The starting design is an antibody Fv modelled against a DUF2750 domain-containing protein from Microbulbifer agarilyticus.

Target sequence: MDDTPEEAQQRHLLFMQHLIEHGVAWALHNGEGLANWQTGDGDLLLPLWSSCNAAESALANFEGYEPIQIGKKDLLDQVLPAAESHGMWIGTNLNSSLAGLDVPAAYLKEVVSSGRSS

Starting design: VH: EVQLQQSGPELVKPGASVKISCKASGYTFTKHSMNWVKQSHGKNLEWIGLINPDTGNTRYNQKFKGKATLTVDKSSRTAYMELLSLTSEDSAVYYCARRNPKHRTFDVWGAGTTVTVSS VL: DIQMTQTTSSLSASLGDRVTISCRASQDLEALLHWYQQKPDGTVNLLIFYISRLHSGVPSRFSGSGSGTDYSLTISNLEQEDIATYFCQQSFLRPPTFGGGTKLEIK

Structure prediction before any mutation:
Amino acid sequence: MDDTPEEAQQRHLLFMQHLIEHGVAWALHNGEGLANWQTGDGDLLLPLWSSCNAAESALANFEGYEPIQIGKKDLLDQVLPAAESHGMWIGTNLNSSLAGLDVPAAYLKEVVSSGRSS
Amino acid sequence: EVQLQQSGPELVKPGASVKISCKASGYTFTKHSMNWVKQSHGKNLEWIGLINPDTGNTRYNQKFKGKATLTVDKSSRTAYMELLSLTSEDSAVYYCARRNPKHRTFDVWGAGTTVTVSS
Amino acid sequence: DIQMTQTTSSLSASLGDRVTISCRASQDLEALLHWYQQKPDGTVNLLIFYISRLHSGVPSRFSGSGSGTDYSLTISNLEQEDIATYFCQQSFLRPPTFGGGTKLEIK
């Protein structure tokens, strides 16, 4: 069973809600850097997940990687700016086949900077 | 200067095919996907698909699968679109547009190629 | 597919006027809403991306706004060269889709 537009949007919304509320995300790391992914269309993605379990679901695609949590400061100061400078968009809660939606890193910087609404 | 030069107008008969071209200059051809857009009746814009010039990989709007075929020639920095089994519904202006990889917008457009299908 | 609706198909205004063109999406676009200008000769230019960011070289009399599903393009101090058809376009979901266009004429 492959990804559907509805399933991709549901995972995306979960990612965005978690990011807005907590300001943190999960990535995959191999000691040298964060996992990235080039789509067949030539687009570069930095995958981020709302939970460790969600990130673990994609491990089969990345030999030698493991989940790492990225805090608000690191997202704002390092991860999202680096993604933007390298022309990478953020893949949000991609499934185990790396399918899903993506958004600009600059947009997520604005979301994290605005913080929680509460 | 970044430019996309499209081939000239085509007058074709129903059932035929046509291949139109889009020659890129002023940028690194392989670093931007080439996209094609149909404009019907001077108004409705529809995305047809894209090609990654580096790999030749394509994506199509489901509506245009079987109608359009996208290819590239890296050495001449030229993208092509072939339209098959033409009907009057295919009469339109066809644009090529390069996609900005950072913003993913269509930041440079060709001048358009008019295709007229008539008996 | 995401439906993009520009309910006003044409409008007329005088030189120097402030004009607003509306666009509605069938769902939230995560800020991935862009505006293009098509001149009478068919030339297409990117004007605004991400709702409100001006593309390089676009005059500051153009501005964009909106959120969620409702978006606007505003032209202040309308000039003769602004005679064109204006299209909104979303890039959040594939296929990218365009509004039906709003043709601007100078009376």
């Amino acid at each position: 069973m492959d990804d559907t537009p509805e399933e991709a949007q549901q995972r995306h919304l979960l990612f965005m809600q978690h990011l807005i509320e907590h300001g943190v995300a999960w990535a995959l790391h191999n000691g040298e850097g964060l996992a990235n992914w080039q789509t067949g269309d030539g687009d570069l993605l930095l995958p981020l997940w709302s939970s460790c379990n969600a990130a673990e679901s994609a491990l089969a695609n990345f030999e030698g990687y493991e989940p790492i949590q990225i805090g608000k400061k690191d997202l704002l100061d390092q991860v999202l700016p680096a993604a933007e400078s390298h022309g990478m968009w953020i893949g949000t809660n991609l499934n185990s086949s790396l399918a899903g939606l993506d958004v600009p890193a600059a947009y997520l910087k604005e979301v994290v900077s605005s913080g929680r609404s509460s | 200067e970044v430019q996309l030069q499209q081939s000239g107008p085509e007058l074709v008969k129903p059932g035929a095919s046509v291949k139109i071209s889009c020659k890129a200059s002023g940028y690194t051809f392989t670093k931007h996907s080439m996209n094609w857009v149909k404009q019907s009746h001077g108004k409705n814009l529809e995305w047809i698909g894209l090609i990654n010039p580096d790999t030749g990989n394509t994506r199509y709007n489901q509506k245009f699968k079987g109608k359009a075929t996208l290819t590239v020639d890296k050495s001449s920095r030229t993208a092509y679109m072939e339209l098959l089994s033409l009907t009057s519904e295919d009469s339109a202006v066809y644009y090529c547009a390069r996609r900005n990889p950072k913003h993913r917008t269509f930041d440079v457009w060709g001048a358009g190629t008019t295709v007229t299908v008539s008996s | 597919d995401i439906q993009m609706t520009q309910t006003t198909s044409s409008l007329s205004a005088s030189l120097g006027d402030r004009v607003t063109i509306s666009c509605r999406a069938s769902q939230d676009l995560e800020a991935l809403l862009h505006w293009y200008q098509q001149k009478p000769d068919g030339t297409v230019n990117l004007l605004i991306f991400y709702i409100s960011r001006l593309h390089s070289g676009v005059p500051s009399r153009f501005s964009g706004s909106g959120s969620g599903t409702d978006y606007s393009l505003t032209i202040s101090n309308l000039e003769q060269e602004d005679i064109a058809t204006y299209f909104c376009q979303q890039s959040f979901l594939r296929p990218p889709t365009f509004g039906g266009g709003t043709k601007l004429e100078i009376k």

Binder residues carry H: (heavy chain) or L: (light chain) and are numbered sequentially along each chain, not by an antibody scheme. Unprefixed residues belong to the target.

CDR-H2 and L:R94 gather around the G40–D41 loop, while CDR-H3 reaches D43, W89 and D102. The light chain also lies against W89, L101, P104 and the helical residues Q9, H12 and Y107. All structures and binding effects here are computed, and experiments would be needed to confirm them. Each variant is built on and compared with the parent, the best design so far.

## Variant 1

What does H:K102Q + L:L32Y do to CDR-H3 and CDR-L1?

Prediction: The variant is far less likely to bind, by the model, and has no reliable pose. In the parent, the H:K102 backbone hydrogen-bonds to W89, and L:L32 rests against W89 and P104. Tyrosine may crowd that spot, or the lost charge may matter.

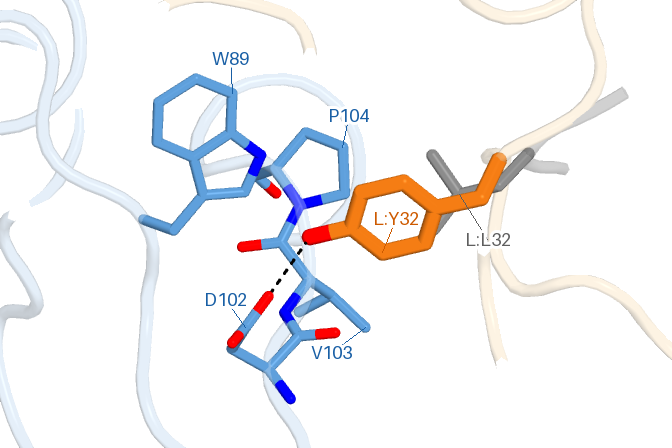
L:L32Y near W89 and P104, with the old side chain gray, the new one orange and target residues blue. Each close-up shows one of several predicted models, with close polar atoms joined by dashes; the description keeps to bonds found in a majority of the models.

## Variant 2

How does H:R104V + L:L32M fare in the same loops?

Prediction: It scores far below the parent, with no dependable placement. H:R104 normally forms salt bridges with D43 and D102, hydrogen-bonds to the L44 backbone and leans on W89. Short, neutral valine cannot pair with acids, a plausible cause, though methionine at L:32 may contribute.

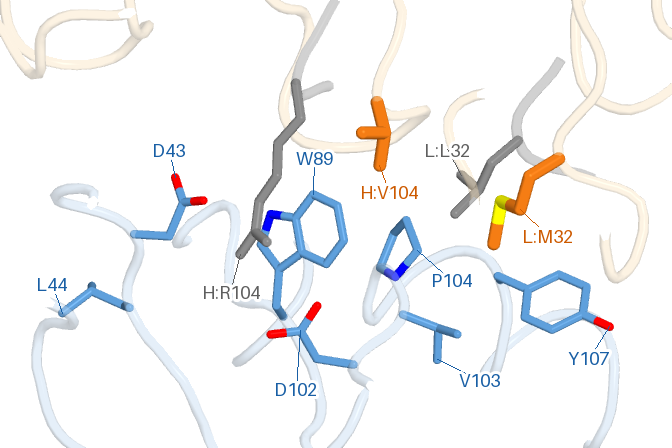
H:R104V + L:L32M with D43, W89, D102 and P104.

## Variant 3

What about H:N57H + H:K102R, in CDR-H2 and CDR-H3?

Prediction: The variant outperforms the parent in silico. Histidine gives up asparagine's bond to the G40 backbone, keeps one to D41 and lies against both residues. Arginine retains the backbone bond to W89 and adds hydrogen bonds to the backbone of E84 and S85, at a helix end where carbonyls typically welcome donors. Either could help, and both carry forward.

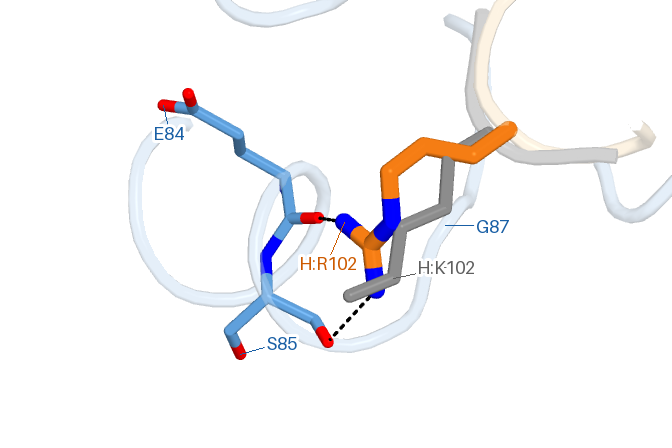
H:K102R with E84, S85 and G87.

## Variant 4

Suppose CDR-H1 and CDR-H2 take H:S33T + H:T55I?

Prediction: The predicted effect is negative. The larger side chains turn glancing contacts into packing, H:T33 on D41 and H:I55 on G40, and H:P101 gains a backbone bond to W89. However, H:L50 and H:N52 stop packing on D41, as does H:R104 on D43. The added bulk may displace useful neighbours.

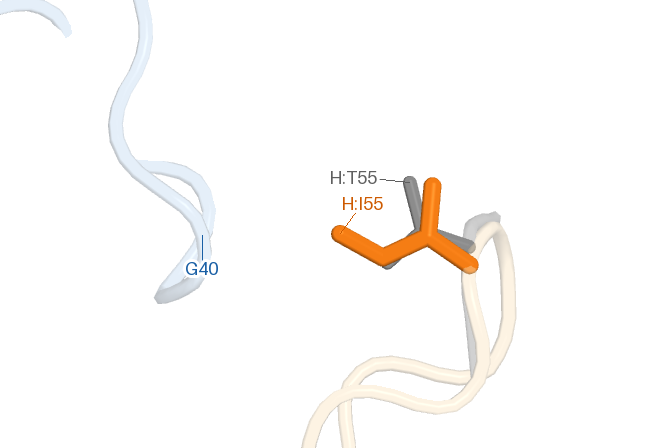
H:T55I beside G40.

## Variant 5

What follows from two valines, H:R104V + L:L32V?

Prediction: This pair is predicted to bind far worse, and the model cannot settle on a pose. Valine again removes the charge that pairs with D43 and D102, while also shortening the side chain on W89 and P104. Two such results with different partners cast suspicion on H:R104V.

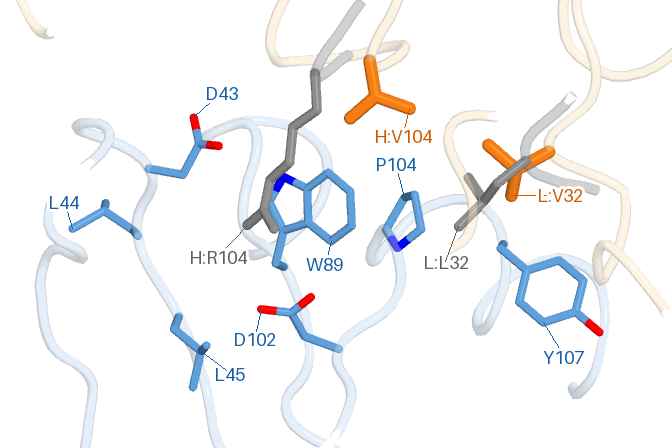
H:R104V + L:L32V with D43, W89, D102 and P104.

## Variant 6

And if both changes sit in CDR-L1, as L:E30L + L:L32V?

Prediction: The variant underperforms badly in silico. Leucine stays against Y107 but loses glutamate's hydrogen bond to it and all contact with H12. L:Q27 releases Q9 and L:A31 leaves Y107, although L:R53 gains a salt bridge with E84. The loop may fit less well overall. L:V32 still meets W89 and P104, suggesting that it did not by itself abolish the previous variant's pose.

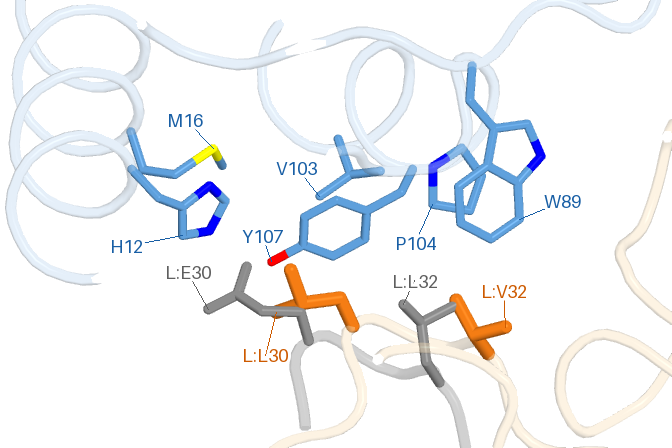
L:E30L + L:L32V with H12, W89, P104 and Y107.

## Variant 7

Where does H:H57D + H:R102M take the heavy chain?

Prediction: It lands far below the parent's score. Aspartate loses histidine's contacts with D41 and only grazes G40, possibly repelled by the like charge. Methionine touches G87 and keeps the backbone bond to W89, but its side chain cannot donate to E84 or S85. Both losses could count.

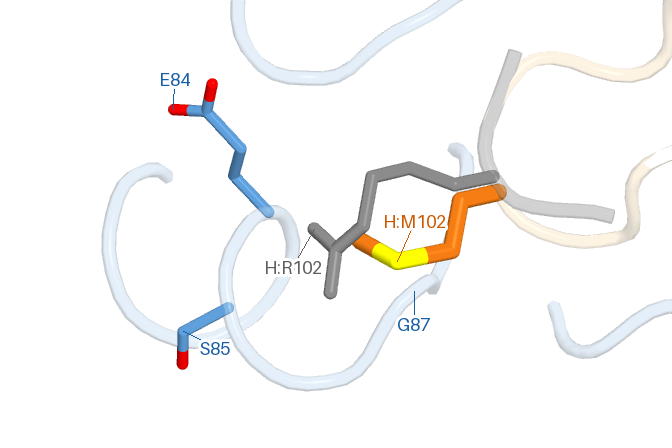
H:R102M with E84, S85 and G87.

## Variant 8

Consider H:L50Y + L:R53K, one in each chain's second CDR: better or worse?

Prediction: The predicted effect is strongly negative. Tyrosine adds contact with G40 and a bond to the D41 backbone, and H:R99 gains a salt bridge with D41. Yet H:H57 loses its hold on D41, suggesting that the ring intrudes. Lysine also drops the salt bridge that L:R53 makes with E110 in the parent.

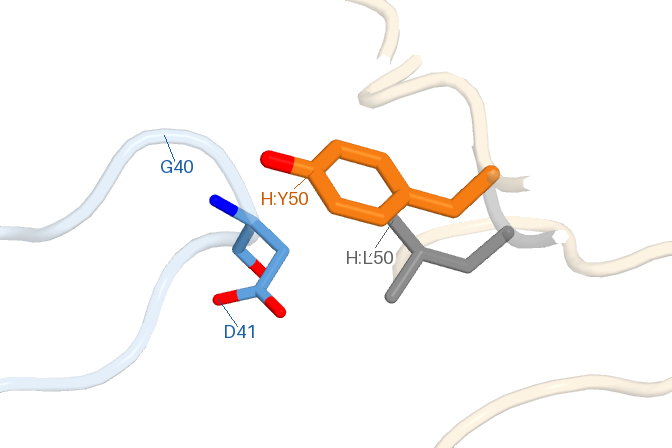
H:L50Y beside G40 and D41.

## Variant 9

What happens with H:R59K + L:R94D, in CDR-H2 and CDR-L3?

Prediction: By the model, the variant is less likely to bind. Both arginines form salt bridges with D41 in the parent. Lysine keeps its bridge but not the packing, while aspartate makes no lasting target contact. Reversing a charge beside an acidic loop is probably costly.

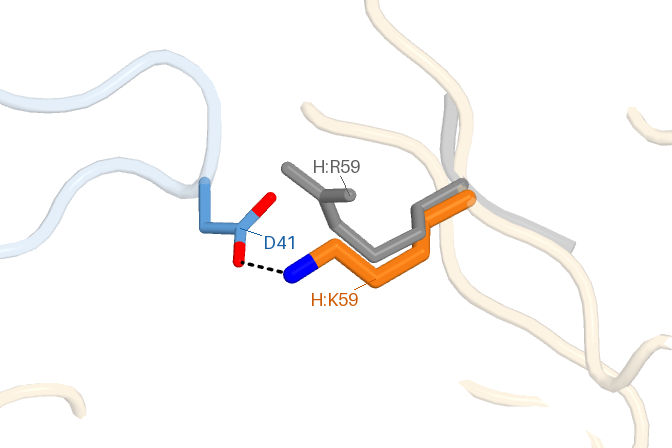
H:R59K beside D41.

## Variant 10

What if that lysine is paired with a CDR-L2 change, in H:R59K + L:Y50F?

Prediction: This variant is predicted to bind worse. Phenylalanine keeps tyrosine's contact with P104 and adds W89. Lysine now hardly reaches D41, and H:L50, H:N52 and H:H57 stop packing there. Both H:R59K variants loosen this cluster, hinting that arginine's longer, flat-tipped side chain supports it.

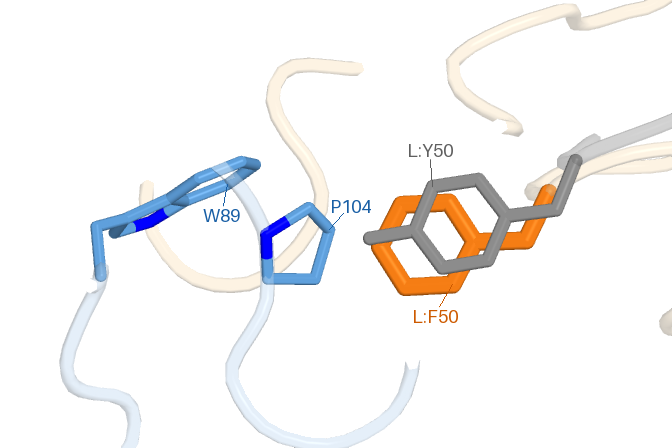
L:Y50F with W89 and P104.

## Variant 11

How does H:T55I + L:A31M, in CDR-H2 and CDR-L1, compare?

Prediction: It scores above the parent, and both changes are kept. Isoleucine settles against G40, which threonine only brushes. Methionine extends alanine's Y107 contact to A106 and E110. This wider coverage may outweigh small losses, including the L:Q27 bond to Q9. Meanwhile, the backbone bond to W89 passes from H:R102 to H:P101. Since H:T55I also appears in variant 4, its partner seems to matter.

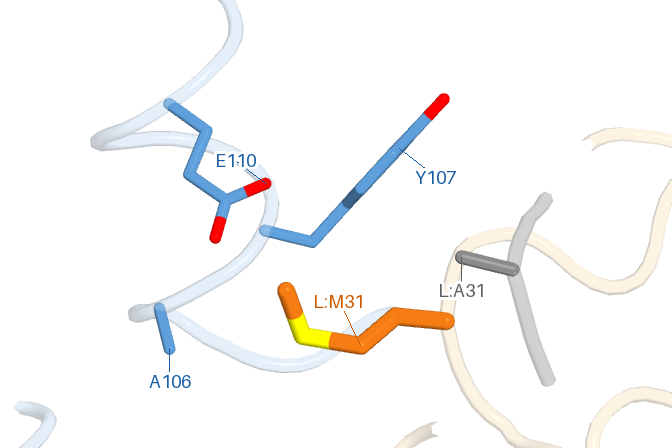
L:A31M with A106, Y107 and E110.

## Variant 12

What comes of H:R102K + L:L32Q, in CDR-H3 and CDR-L1?

Prediction: The variant scores about level with the parent, which stays. Lysine remains against G87 but loses arginine's bond to the S85 backbone. Glutamine covers W89 and P104 as leucine does. Unless opposing effects cancel, that bond is dispensable and L:32 tolerates a polar side chain of similar size.

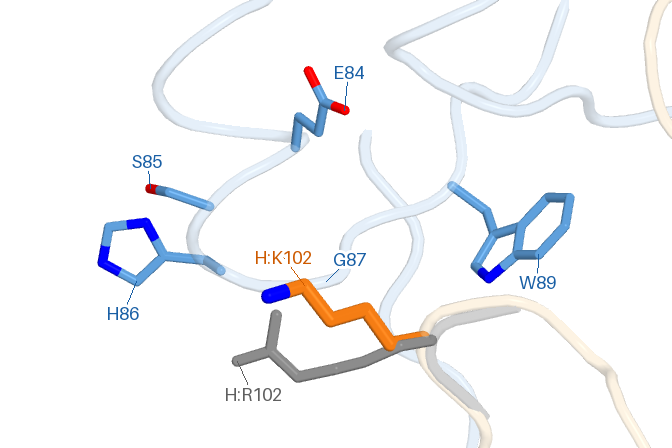
H:R102K with E84, S85, G87 and W89.

## Variant 13

How does CDR-H2 respond to H:L50R + H:H57N?

Prediction: The variant underperforms the parent in silico. The new arginine forms a salt bridge with D41, but H:R59 loses its own, so one bridge merely replaces another. Asparagine leaves D41 and only skims G40, and H:I55 also lifts off G40. This loop may have no room for another large cation.

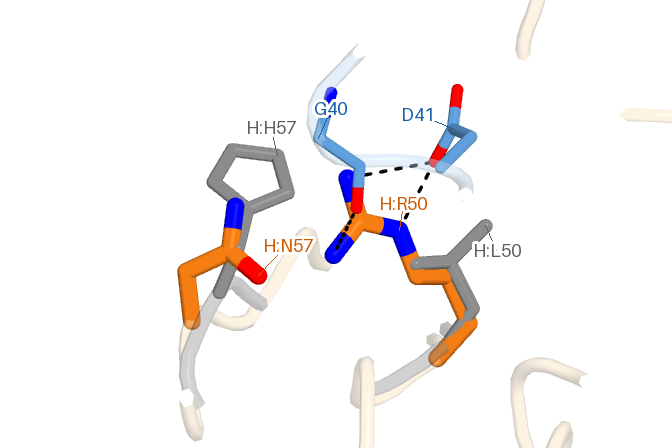
H:L50R + H:H57N with G40 and D41.

## Variant 14

What about neighbouring CDR-L1 changes, L:E30A + L:M31W?

Prediction: The predicted effect is positive, making this the new parent. Tryptophan meets A106, Y107 and E110 as methionine does, but offers a broader face. Alanine gives up glutamate's contacts with H12 and nestles against V103 and Y107, while L:F92 regains H12. A small residue beside a large one may fit this helix well, though their contributions are not separated. Losing glutamate's hydrogen bonds therefore seems insufficient to explain variant 6.

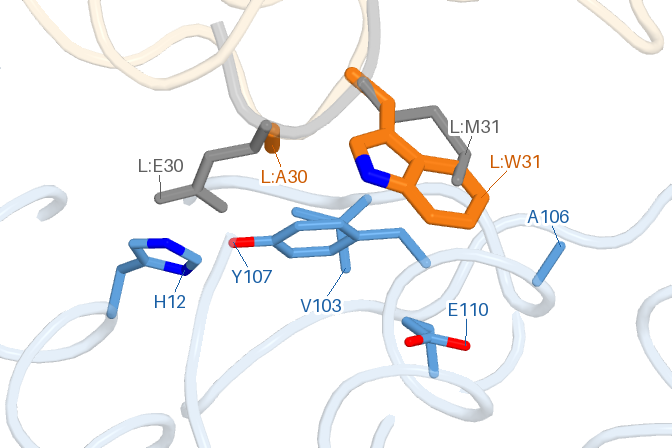
L:E30A + L:M31W with H12, V103, A106, Y107 and E110.

## Variant 15

What do two aromatic replacements, H:R104Y + L:Y50F, bring to CDR-H3 and CDR-L2?

Prediction: The model makes this variant much less likely to bind and finds no trustworthy pose. Tyrosine might lie against W89, but cannot reproduce the salt bridges with D43 and D102. L:Y50F, next to P104, is compatible with a pose in variant 10, so the lost arginine is the likelier cause.

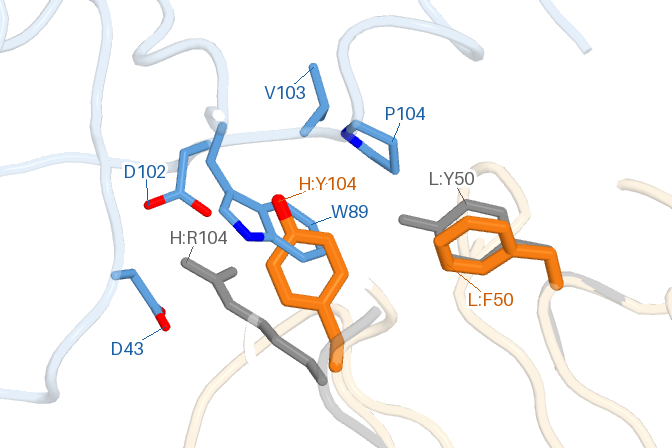
H:R104Y + L:Y50F, laid onto the parent's pose, with D43, W89, D102 and P104.

## What this target wants

The best design overall is variant 14, which differs from the start by H:T55I + H:N57H + H:K102R + L:E30A + L:A31W. It is predicted to bind far better than the start, with a confidently modelled interface.

Final design: VH: EVQLQQSGPELVKPGASVKISCKASGYTFTKHSMNWVKQSHGKNLEWIGLINPDIGHTRYNQKFKGKATLTVDKSSRTAYMELLSLTSEDSAVYYCARRNPRHRTFDVWGAGTTVTVSS VL: DIQMTQTTSSLSASLGDRVTISCRASQDLAWLLHWYQQKPDGTVNLLIFYISRLHSGVPSRFSGSGSGTDYSLTISNLEQEDIATYFCQQSFLRPPTFGGGTKLEIK

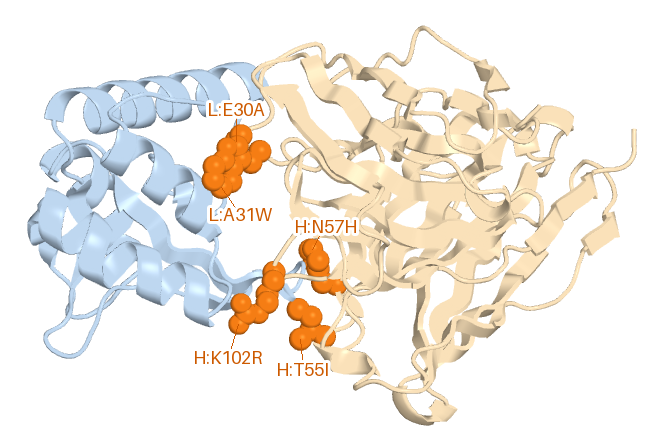
The whole final complex, with the target pale blue, the binder pale orange and side chains that differ from the start as orange spheres.

The predictions favor arginines facing the acids: H:R104 at D43 and D102, H:R99 at D43, and H:R59 and L:R94 at D41. Every variant replacing H:R104 loses its pose. Around G40 and D41, they favor H:L50, H:I55 and H:H57, while H:102 suits arginine or lysine near the helix end.

On the light chain, they favor nonpolar coverage: small L:A30 and broad L:W31 along Y107, a medium-sized L:32 on W89 and P104, L:Y50 on P104, and L:F92 and L:L93 on L101.

They argue against acids near D41, bulk at H:50, and new contacts that displace existing ones. Because every variant pairs two changes, these single-position preferences remain inferences.